The starting design is an antibody Fv directed against thioredoxin from an Oscillospiraceae bacterium.

Target sequence: MTELTQKNYHAEVENSGIPVLIEFSANPTLPAELTEKYQDQCKFCRVDVSKQALFAKKFELVHLPTSILLHDGKIVQRISGKRSDAQWKKILNLD

Starting design: VH: QVQLVQSGAEVKKPGASVKVSCKASGYTFTDYFMHWVRQAPGQRLEWMGWIFPFLGVTRYSQKFQDRVTITRDTSTTTAYMELSSLRSEDTAVYYCALSFFSPDNELKSIWGQGTMVTVSS VL: DIVMTQSPDSLAVSLGERATINCKSSQSLQQLNTDESLLAWYQQKPGQPPNLLIYWGSTRASGVPDRFSGSGSGTDFTLTISSLQAEDVAVYYCHQTYITPLTFGGGTKVEIK

Computed backbone of the complex, before any changes:
Amino acid sequence: MTELTQKNYHAEVENSGIPVLIEFSANPTLPAELTEKYQDQCKFCRVDVSKQALFAKKFELVHLPTSILLHDGKIVQRISGKRSDAQWKKILNLD
Amino acid sequence: QVQLVQSGAEVKKPGASVKVSCKASGYTFTDYFMHWVRQAPGQRLEWMGWIFPFLGVTRYSQKFQDRVTITRDTSTTTAYMELSSLRSEDTAVYYCALSFFSPDNELKSIWGQGTMVTVSS
Amino acid sequence: DIVMTQSPDSLAVSLGERATINCKSSQSLQQLNTDESLLAWYQQKPGQPPNLLIYWGSTRASGVPDRFSGSGSGTDFTLTISSLQAEDVAVYYCHQTYITPLTFGGGTKVEIK
């Protein structure tokens, strides 16, 4: 799972050829099995908000944790709270 | 236990400024947004902005952006909201508020007791 | 900004009867591929801060009596009090948690008839 900073955001998110899910949190909540198994269908990224709080402002976040799904650099979903592996598969339409 | 304790009521004249404090305890102050919300008598709640205390990053409502400053002191776990150029329509109860997901994934909503600010000539 | 519109402005209900409050958002609050919307309901009694009742559109907050329920999705939401009690006299607000700026409905005052 890729950690995002201002330095790599453009390359990892805006230039992604697949959907990007960004988790904003102090502690990761995305299941490791999910992120490893489905990395060809969705790019899984994380922002450590304690170090990168300007992204919280950029994405107009309200609560933590929050995950943002992007297609072609555009926000298509906001998911608040943490989710199970099964819930993420449903949210992201993964098999 | 999580608590937000605010400074006491204030009476101000038009054109003055007010600075309301919010002392936080019972959680890691730097890890969560702290929101400021006001409510004029008989009116709906109105969001003023938030601060993320670790780096002091703020986001303000456009309505208040020219007059509000939200700050914090991490050593005393205290947030501050300052509103300048006060008008009679700024008479309201001002709240600090915290919302976060617990480890059990339950949304917790904690509010300060409120600070009445009265602006009168 | 997402506009939140509540109706009615006030509601008088007999003890033990059902109270129904409606809320409409100017855009969808839905978390797609879930049954959840980023919509909360608050109860506020005189001289007190708001108290969270419902989040995600229909999830009851901890400690909230089961007579309170939230329903709806997308842009249309309902708070129901299935059997009104004396302690339920308050103003109720819907509130979107989708995006800043945070916005609230105008409130619904619930009274005993």
């Amino acid at each position: 799972m890729t950690e995002l900073t201002q330095k790599n955001y453009h390359a990892e998110v805006e230039n992604s050829g697949i959907p990007v899910l960004i988790e904003f949190s102090a502690n990761p909540t995305l299941p490791a099995e999910l992120t490893e198994k489905y990395q060809d269908q969705c790019k899984f990224c994380r922002v450590d908000v304690s170090k990168q709080a300007l992204f919280a402002k950029k994405f107009e976040l309200v609560h933590l944790p929050t995950s943002i799904l992007l297609h072609d650099g555009k926000i298509v979903q906001r998911i608040s709270g943490k989710r199970s592996d099964a819930q993420w598969k449903k949210i992201l339409n993964l098999d | 236990q999580v608590q937000l304790v605010q400074s006491g009521a204030e009476v101000k004249k038009p054109g003055a400024s007010v600075k309301v404090s919010c002392k936080a305890s019972g959680y890691t102050f730097t890890d969560y947004f702290m929101h400021w919300v006001r409510q004029a008598p008989g009116q709906r709640l109105e969001w003023m902005g938030w601060i993320f205390p670790f780096l002091g990053v703020t986001r303000y409502s456009q309505k208040f952006q020219d007059r509000v400053t939200i700050t914090r002191d991490t050593s005393t776990t205290t947030a501050y909201m300052e509103l300048s150029s006060l008008r009679s329509e700024d008479t309201a109860v001002y709240y600090c508020a915290l919302s976060f997901f617990s480890p059990d994934n339950e949304l917790k909503s904690i509010w300060g007791q409120g600070t009445m600010v009265t602006v009168s000539s | 900004d997402i506009v939140m519109t509540q109706s009615p402005d006030s509601l008088a209900v007999s003890l033990g009867e059902r109270a129904t409050i409606n809320c409409k958002s100017s855009q969808s609050l839905q978390q797609l591929n879930t049954d959840e919307s980023l919509l909360a309901w608050y109860q506020q009694k005189p001289g007190q801060p708001p108290n969270l009742l419902i989040y995600w559109g229909s999830t009851r907050a901890s400690g909230v009596p089961d007579r309170f329920s939230g329903s709806g999705s997308g842009t249309d939401f309902t708070l129901t009090i299935s059997s009104l009690q004396a302690e339920d006299v308050a103003v109720y607000y819907c509130h979107q948690t989708y995006i800043t700026p945070l916005t609230f409905g105008g409130g619904t005052k619930v009274e005993i008839k």

The prefixes H: and L: mark the binder's heavy and light chains, and unprefixed residues belong to the target. Numbering is sequential along each chain rather than following an antibody scheme. All structures and binding effects here are computed, and none of the designs has been made or assayed.

CDR-H1 and CDR-H2 cover the target from V49 to L64, including the helix bearing A53 and K57. CDR-H3 reaches H63, P65 and S80–K82. CDR-L1 lies along the Q77–S80 strand and extends to I91, while CDR-L3 spans E60, V62, H63 and R78.

## Mutant 1: L:Y98L

L:Y98L is predicted to weaken binding greatly. In the starting design, this CDR-L3 tyrosine lies against R78. The mutant cannot be placed reliably on the target, so its contacts are unknown, but a flat aromatic ring plausibly supports arginine better than a branched leucine does.

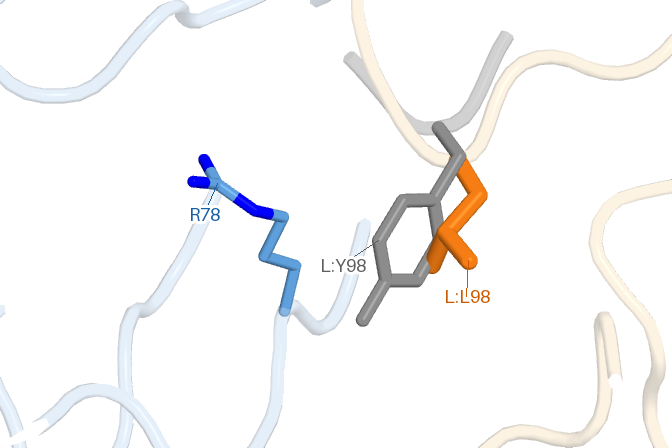
L:Y98L beside R78, with the old side chain in gray, the new one in orange and the target in blue. These views use one predicted model apiece and draw its polar contacts as dashes; the discussion ignores those that don't recur across predictions.

## Mutant 2: L:L32Y

L:L32Y ranks far below the starting design. The CDR-L1 leucine rests on Q77 and hydrogen-bonds to it through its own backbone. No dependable binding geometry emerges with tyrosine, whose larger ring may push the loop away from the target strand.

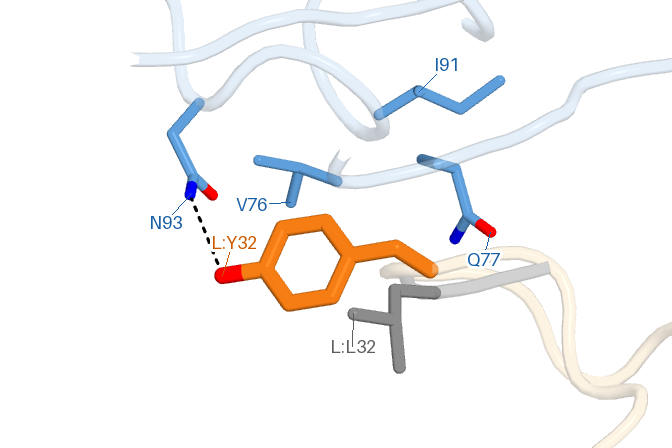
L:L32Y with V76, Q77, I91 and N93.

## Mutant 3: L:L32F

L:L32F also gives a poorer predicted binder, though the drop is smaller. The docking is again uncertain, so the fate of the Q77 contacts cannot be read. Because phenylalanine lacks tyrosine's hydroxyl, the two results suggest that the ring itself fits badly here.

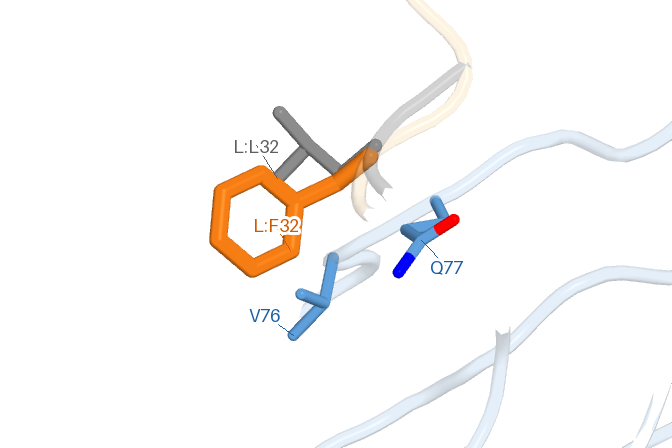
L:L32F with V76 and Q77.

## Mutant 4: L:I99R

The predicted effect of L:I99R is strongly negative. The CDR-L3 isoleucine touches both E60 and R78, and the mutant yields no trustworthy model of the complex. Arginine could in principle pair with E60, but its length and its positive charge near R78 may outweigh that attraction.

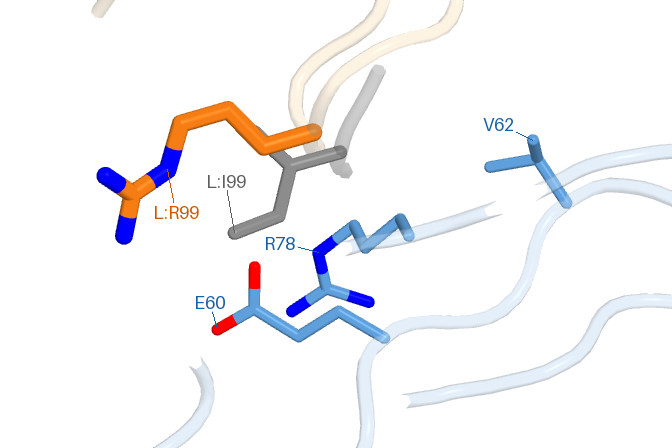
L:I99R with E60, V62 and R78.

## Mutant 5: H:W50L + H:R59K

H:W50L + H:R59K is predicted to destabilize the complex severely. In CDR-H2, H:W50 covers A56 and K57 and hydrogen-bonds to the L61 backbone, while H:R59 forms a salt bridge with E60. Lysine keeps the charge, whereas leucine cannot supply the tryptophan's hydrogen bond. The mutant's placement is unresolved, and the two effects cannot be separated.

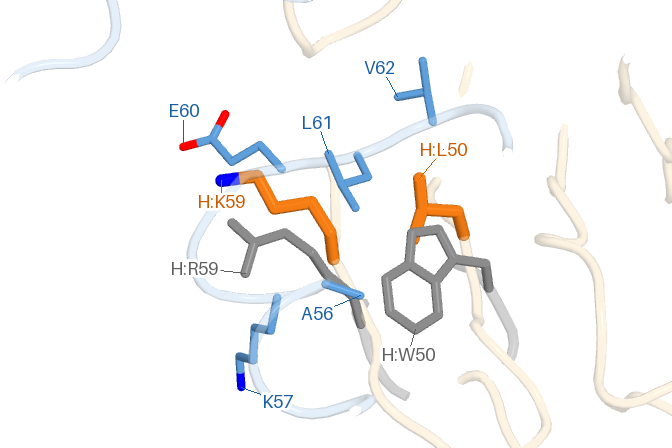
H:W50L + H:R59K with A56, K57, E60, L61 and V62.

## Mutant 6: H:F54R

H:F54R is predicted to strengthen binding markedly and becomes the current lead. This CDR-H2 position contacts S50 both before and after the substitution, but neighboring H:L55 now meets K51 and A53. Arginine may suit this polar patch better than phenylalanine and let the loop settle closer, although it forms no salt bridge.

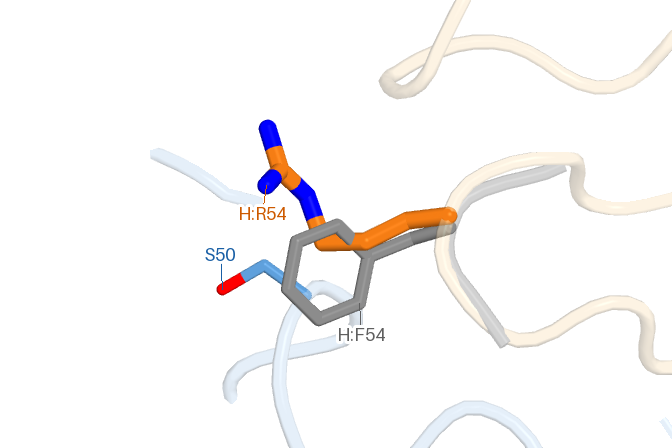
H:F54R beside S50.

## Mutant 7: H:W50Y

H:W50Y ranks much lower than the current lead. Tyrosine preserves the hydrogen bond to the L61 backbone but gives up the packing on A56 and K57. Nearby, H:F33 loses A56, H:F52 loses S50, and H:H35 no longer bonds to the V62 backbone. The broad indole therefore seems to brace the surrounding interface in a way that one hydrogen bond cannot.

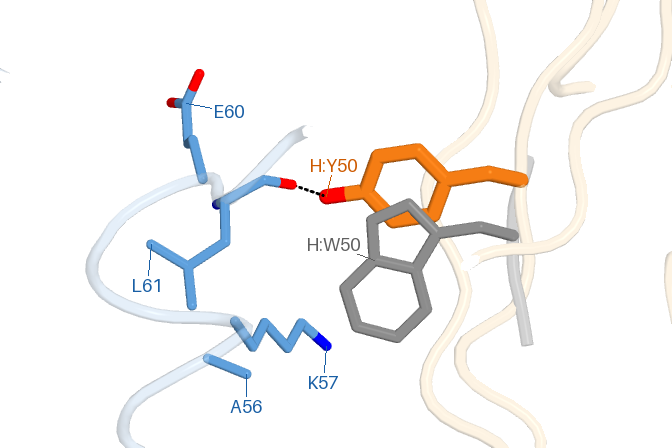
H:W50Y with A56, K57, E60 and L61.

## Mutant 8: H:S99L + L:T100M

H:S99L + L:T100M is a poorer predicted binder. In the current lead, H:S99 of CDR-H3 hydrogen-bonds to H63, and L:T100 of CDR-L3 shares a backbone-to-backbone hydrogen bond with E60. Both bonds give way to packing, with leucine against H63 and methionine against E60 and V62.

H:H35 gains packing on V62, but H:L55 loses K51, H:L107 loses H63 and L:L38 loses R78. The added nonpolar bulk apparently fails to repay these losses, though neither substitution is isolated.

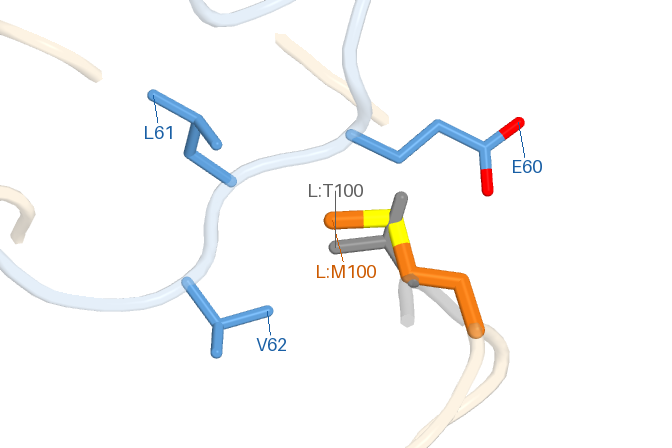
L:T100M with E60, L61 and V62.

## Mutant 9: H:R59N + L:I99T

H:R59N + L:I99T ranks higher, and both substitutions are carried forward. Asparagine keeps the arginine's contact with K57 but abandons E60, including the salt bridge, and H:V57 also parts from K57. Threonine replaces the isoleucine's packing on E60 and R78 with a hydrogen bond to E60.

The glutamate thus changes polar partners, and a positive charge beside K57 is removed. Either change could account for the gain.

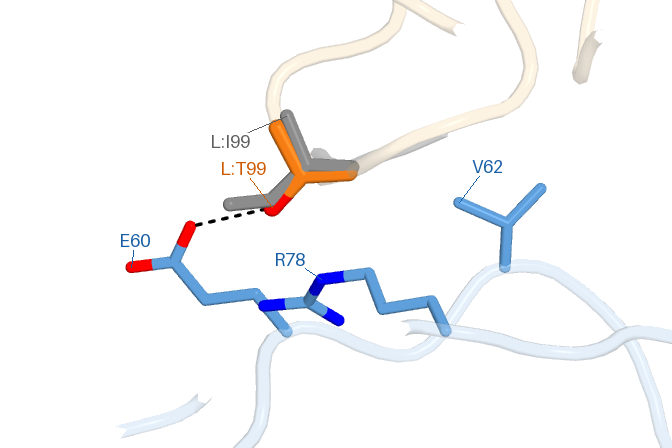
L:I99T with E60, V62 and R78.

## Mutant 10: H:V57Y + L:T99V

H:V57Y + L:T99V is predicted to weaken binding. The CDR-H2 tyrosine adds K57 to the valine's contacts with A53 and L54, and H:L55 gains S50. However, H:F52 loses A53, and the H:T58 backbone loses its bond to K57. In the light chain, valine packs against E60 and R78 but lacks the hydroxyl that bonded to E60. Crowding at the helix, loss of that hydroxyl, or both may be responsible.

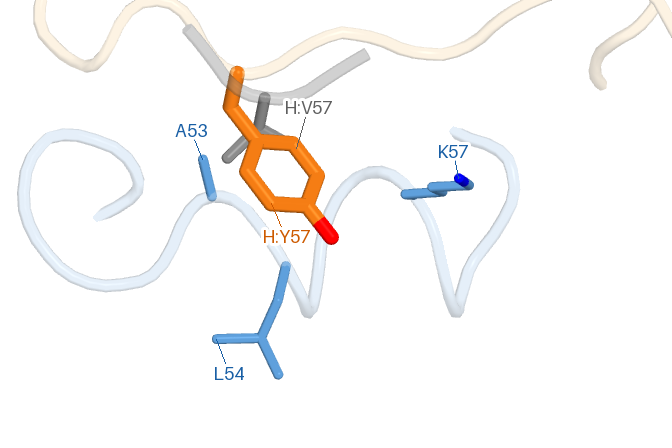
H:V57Y with A53, L54 and K57.

## Mutant 11: H:F100Y

H:F100Y leaves predicted binding essentially unchanged and is not retained. The CDR-H3 phenylalanine only grazes H63 and L64, and tyrosine makes no persistent target contact. A new hydrogen bond between L:Q31 and R83 may offset the loss of the one between H:S99 and H63.

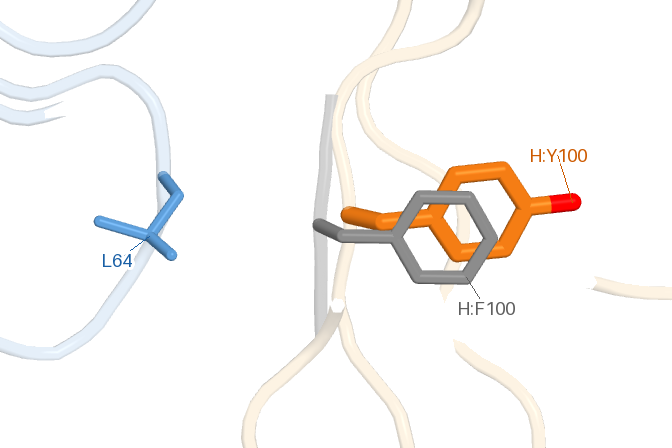
H:F100Y near L64.

## Mutant 12: H:F33L

For H:F33L, the predicted effect is negative. This CDR-H1 phenylalanine spans A56 and all of L61–L64. Leucine keeps V62, H63 and L64 but misses A56 and L61, and the distant bond between L:N33 and N93 also disappears. The largely nonpolar patch probably needs the reach of the full ring.

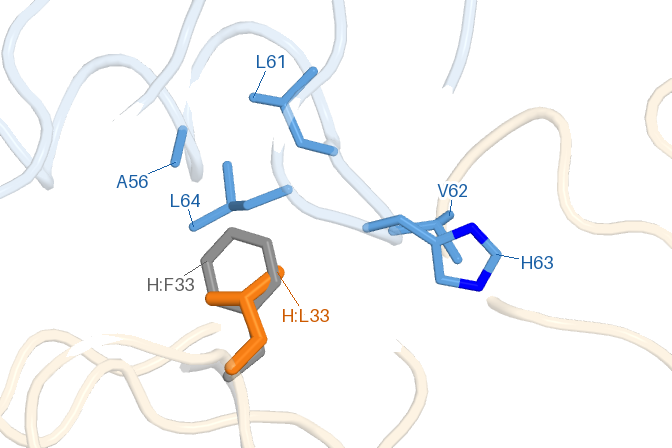
H:F33L with A56, L61, V62, H63 and L64.

## Mutant 13: H:Y32A

H:Y32A is predicted to stabilize the complex and becomes the current lead. Neither tyrosine nor alanine at this CDR-H1 position holds a lasting contact with the target. Instead, H:F52 trades S50 for L64, and H:L55 gains Q52. Removing the ring may let the neighboring loops seat more favorably, but the contacts do not establish the cause.

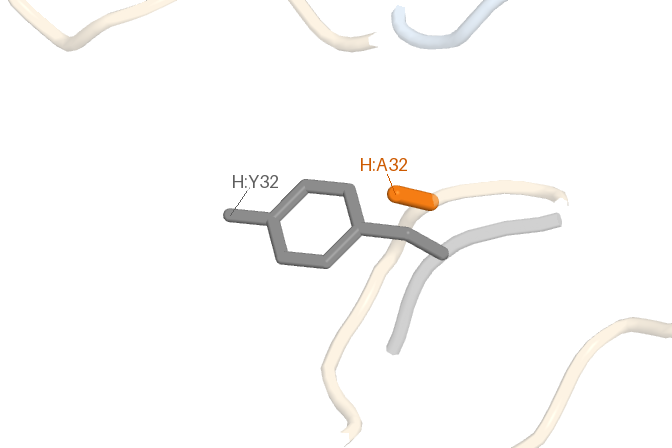
H:Y32A, with no target residue close enough to be drawn.

## Mutant 14: L:T100P

With L:T100P, the design ranks far lower. Proline touches E60 and V62, but the backbone hydrogen bond to E60 is gone, as are the contacts of H:L55 with Q52 and L:L38 with R78. Proline has no amide hydrogen and restricts the backbone, either of which could disrupt the pairing. The methionine mutant lost the same bond, supporting its likely importance.

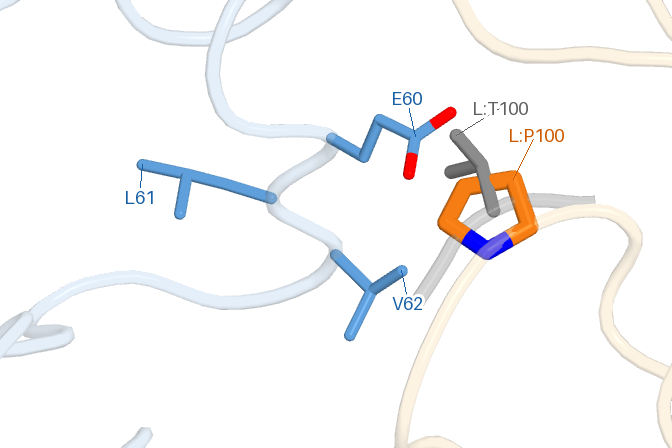
L:T100P with E60, L61 and V62.

## Mutant 15: H:W50Y + H:R54Y

H:W50Y + H:R54Y is predicted to weaken binding. H:Y54 extends the arginine's S50 contact to A26 and V49. H:Y50 bonds to and packs against L61 but again leaves A56 and K57. H:F52 shifts from L64 to L61 and H:V57 regains K57, while H:F33 loses A56 and H:H35 loses its bond to V62.

Much of this repeats mutant 7, pointing to the missing tryptophan as the likely cause. The separate effect of H:R54Y is unknown.

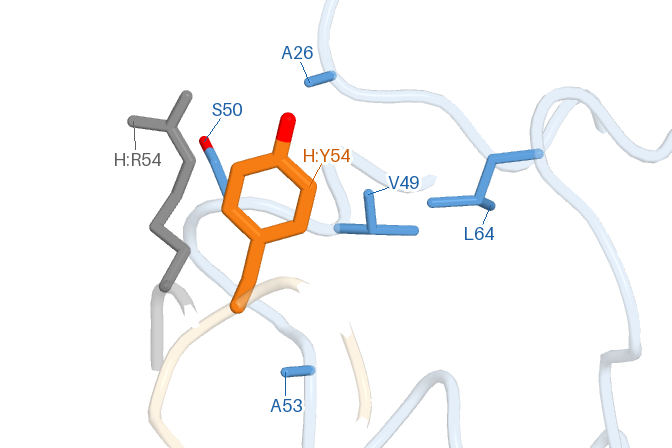
H:R54Y with A26, V49, S50, A53 and L64.

## Final design

The best design overall is mutant 13, which carries H:Y32A + H:F54R + H:R59N + L:I99T. It ranks far above the starting design, and its interface is modelled with confidence.

Final sequence: VH: QVQLVQSGAEVKKPGASVKVSCKASGYTFTDAFMHWVRQAPGQRLEWMGWIFPRLGVTNYSQKFQDRVTITRDTSTTTAYMELSSLRSEDTAVYYCALSFFSPDNELKSIWGQGTMVTVSS VL: DIVMTQSPDSLAVSLGERATINCKSSQSLQQLNTDESLLAWYQQKPGQPPNLLIYWGSTRASGVPDRFSGSGSGTDFTLTISSLQAEDVAVYYCHQTYTTPLTFGGGTKVEIK

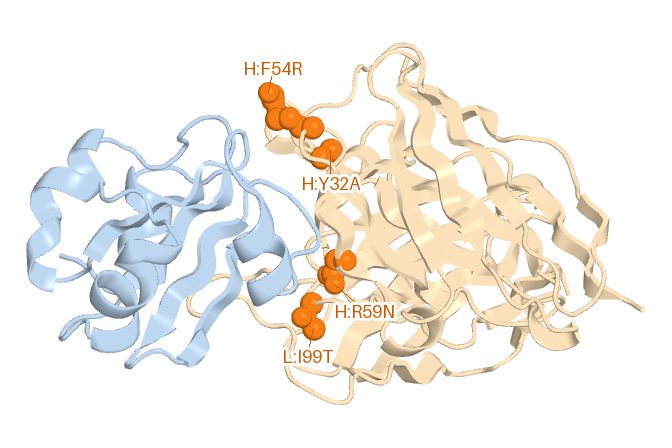
The final complex, with the target in pale blue, the binder in pale orange and the side chains that differ from the start as orange spheres.

## What the predictions favor

The predictions favor large aromatic side chains over A56, K57 and L61–L64, supplied by H:W50 and H:F33. R78 is better served by tyrosine than leucine at L:98, whereas Q77 prefers leucine to an aromatic ring at L:32. Near S50, arginine at H:54 is strongly favored over phenylalanine, and alanine is preferred to tyrosine at H:32, just outside the interface.

Around E60 and H63, the preferred designs use small polar residues, with hydrogen bonds from L:T99, H:S99 and the L:T100 backbone. H:N59 is favored together with L:T99, so the original salt bridge appears dispensable. The CDR-H3 contacts with P65 and S80–K82 persist in the final design, but their contribution is untested.

The main changes to avoid are smaller side chains at H:33 or H:50, leucine at L:98, rings at L:32, arginine at L:99 and proline at L:100. Extra bulk at H:57, H:99 or L:100 is also suspect, although that evidence comes from paired substitutions. Across these mutants, added packing does not improve predicted binding when it comes at the cost of a backbone hydrogen bond.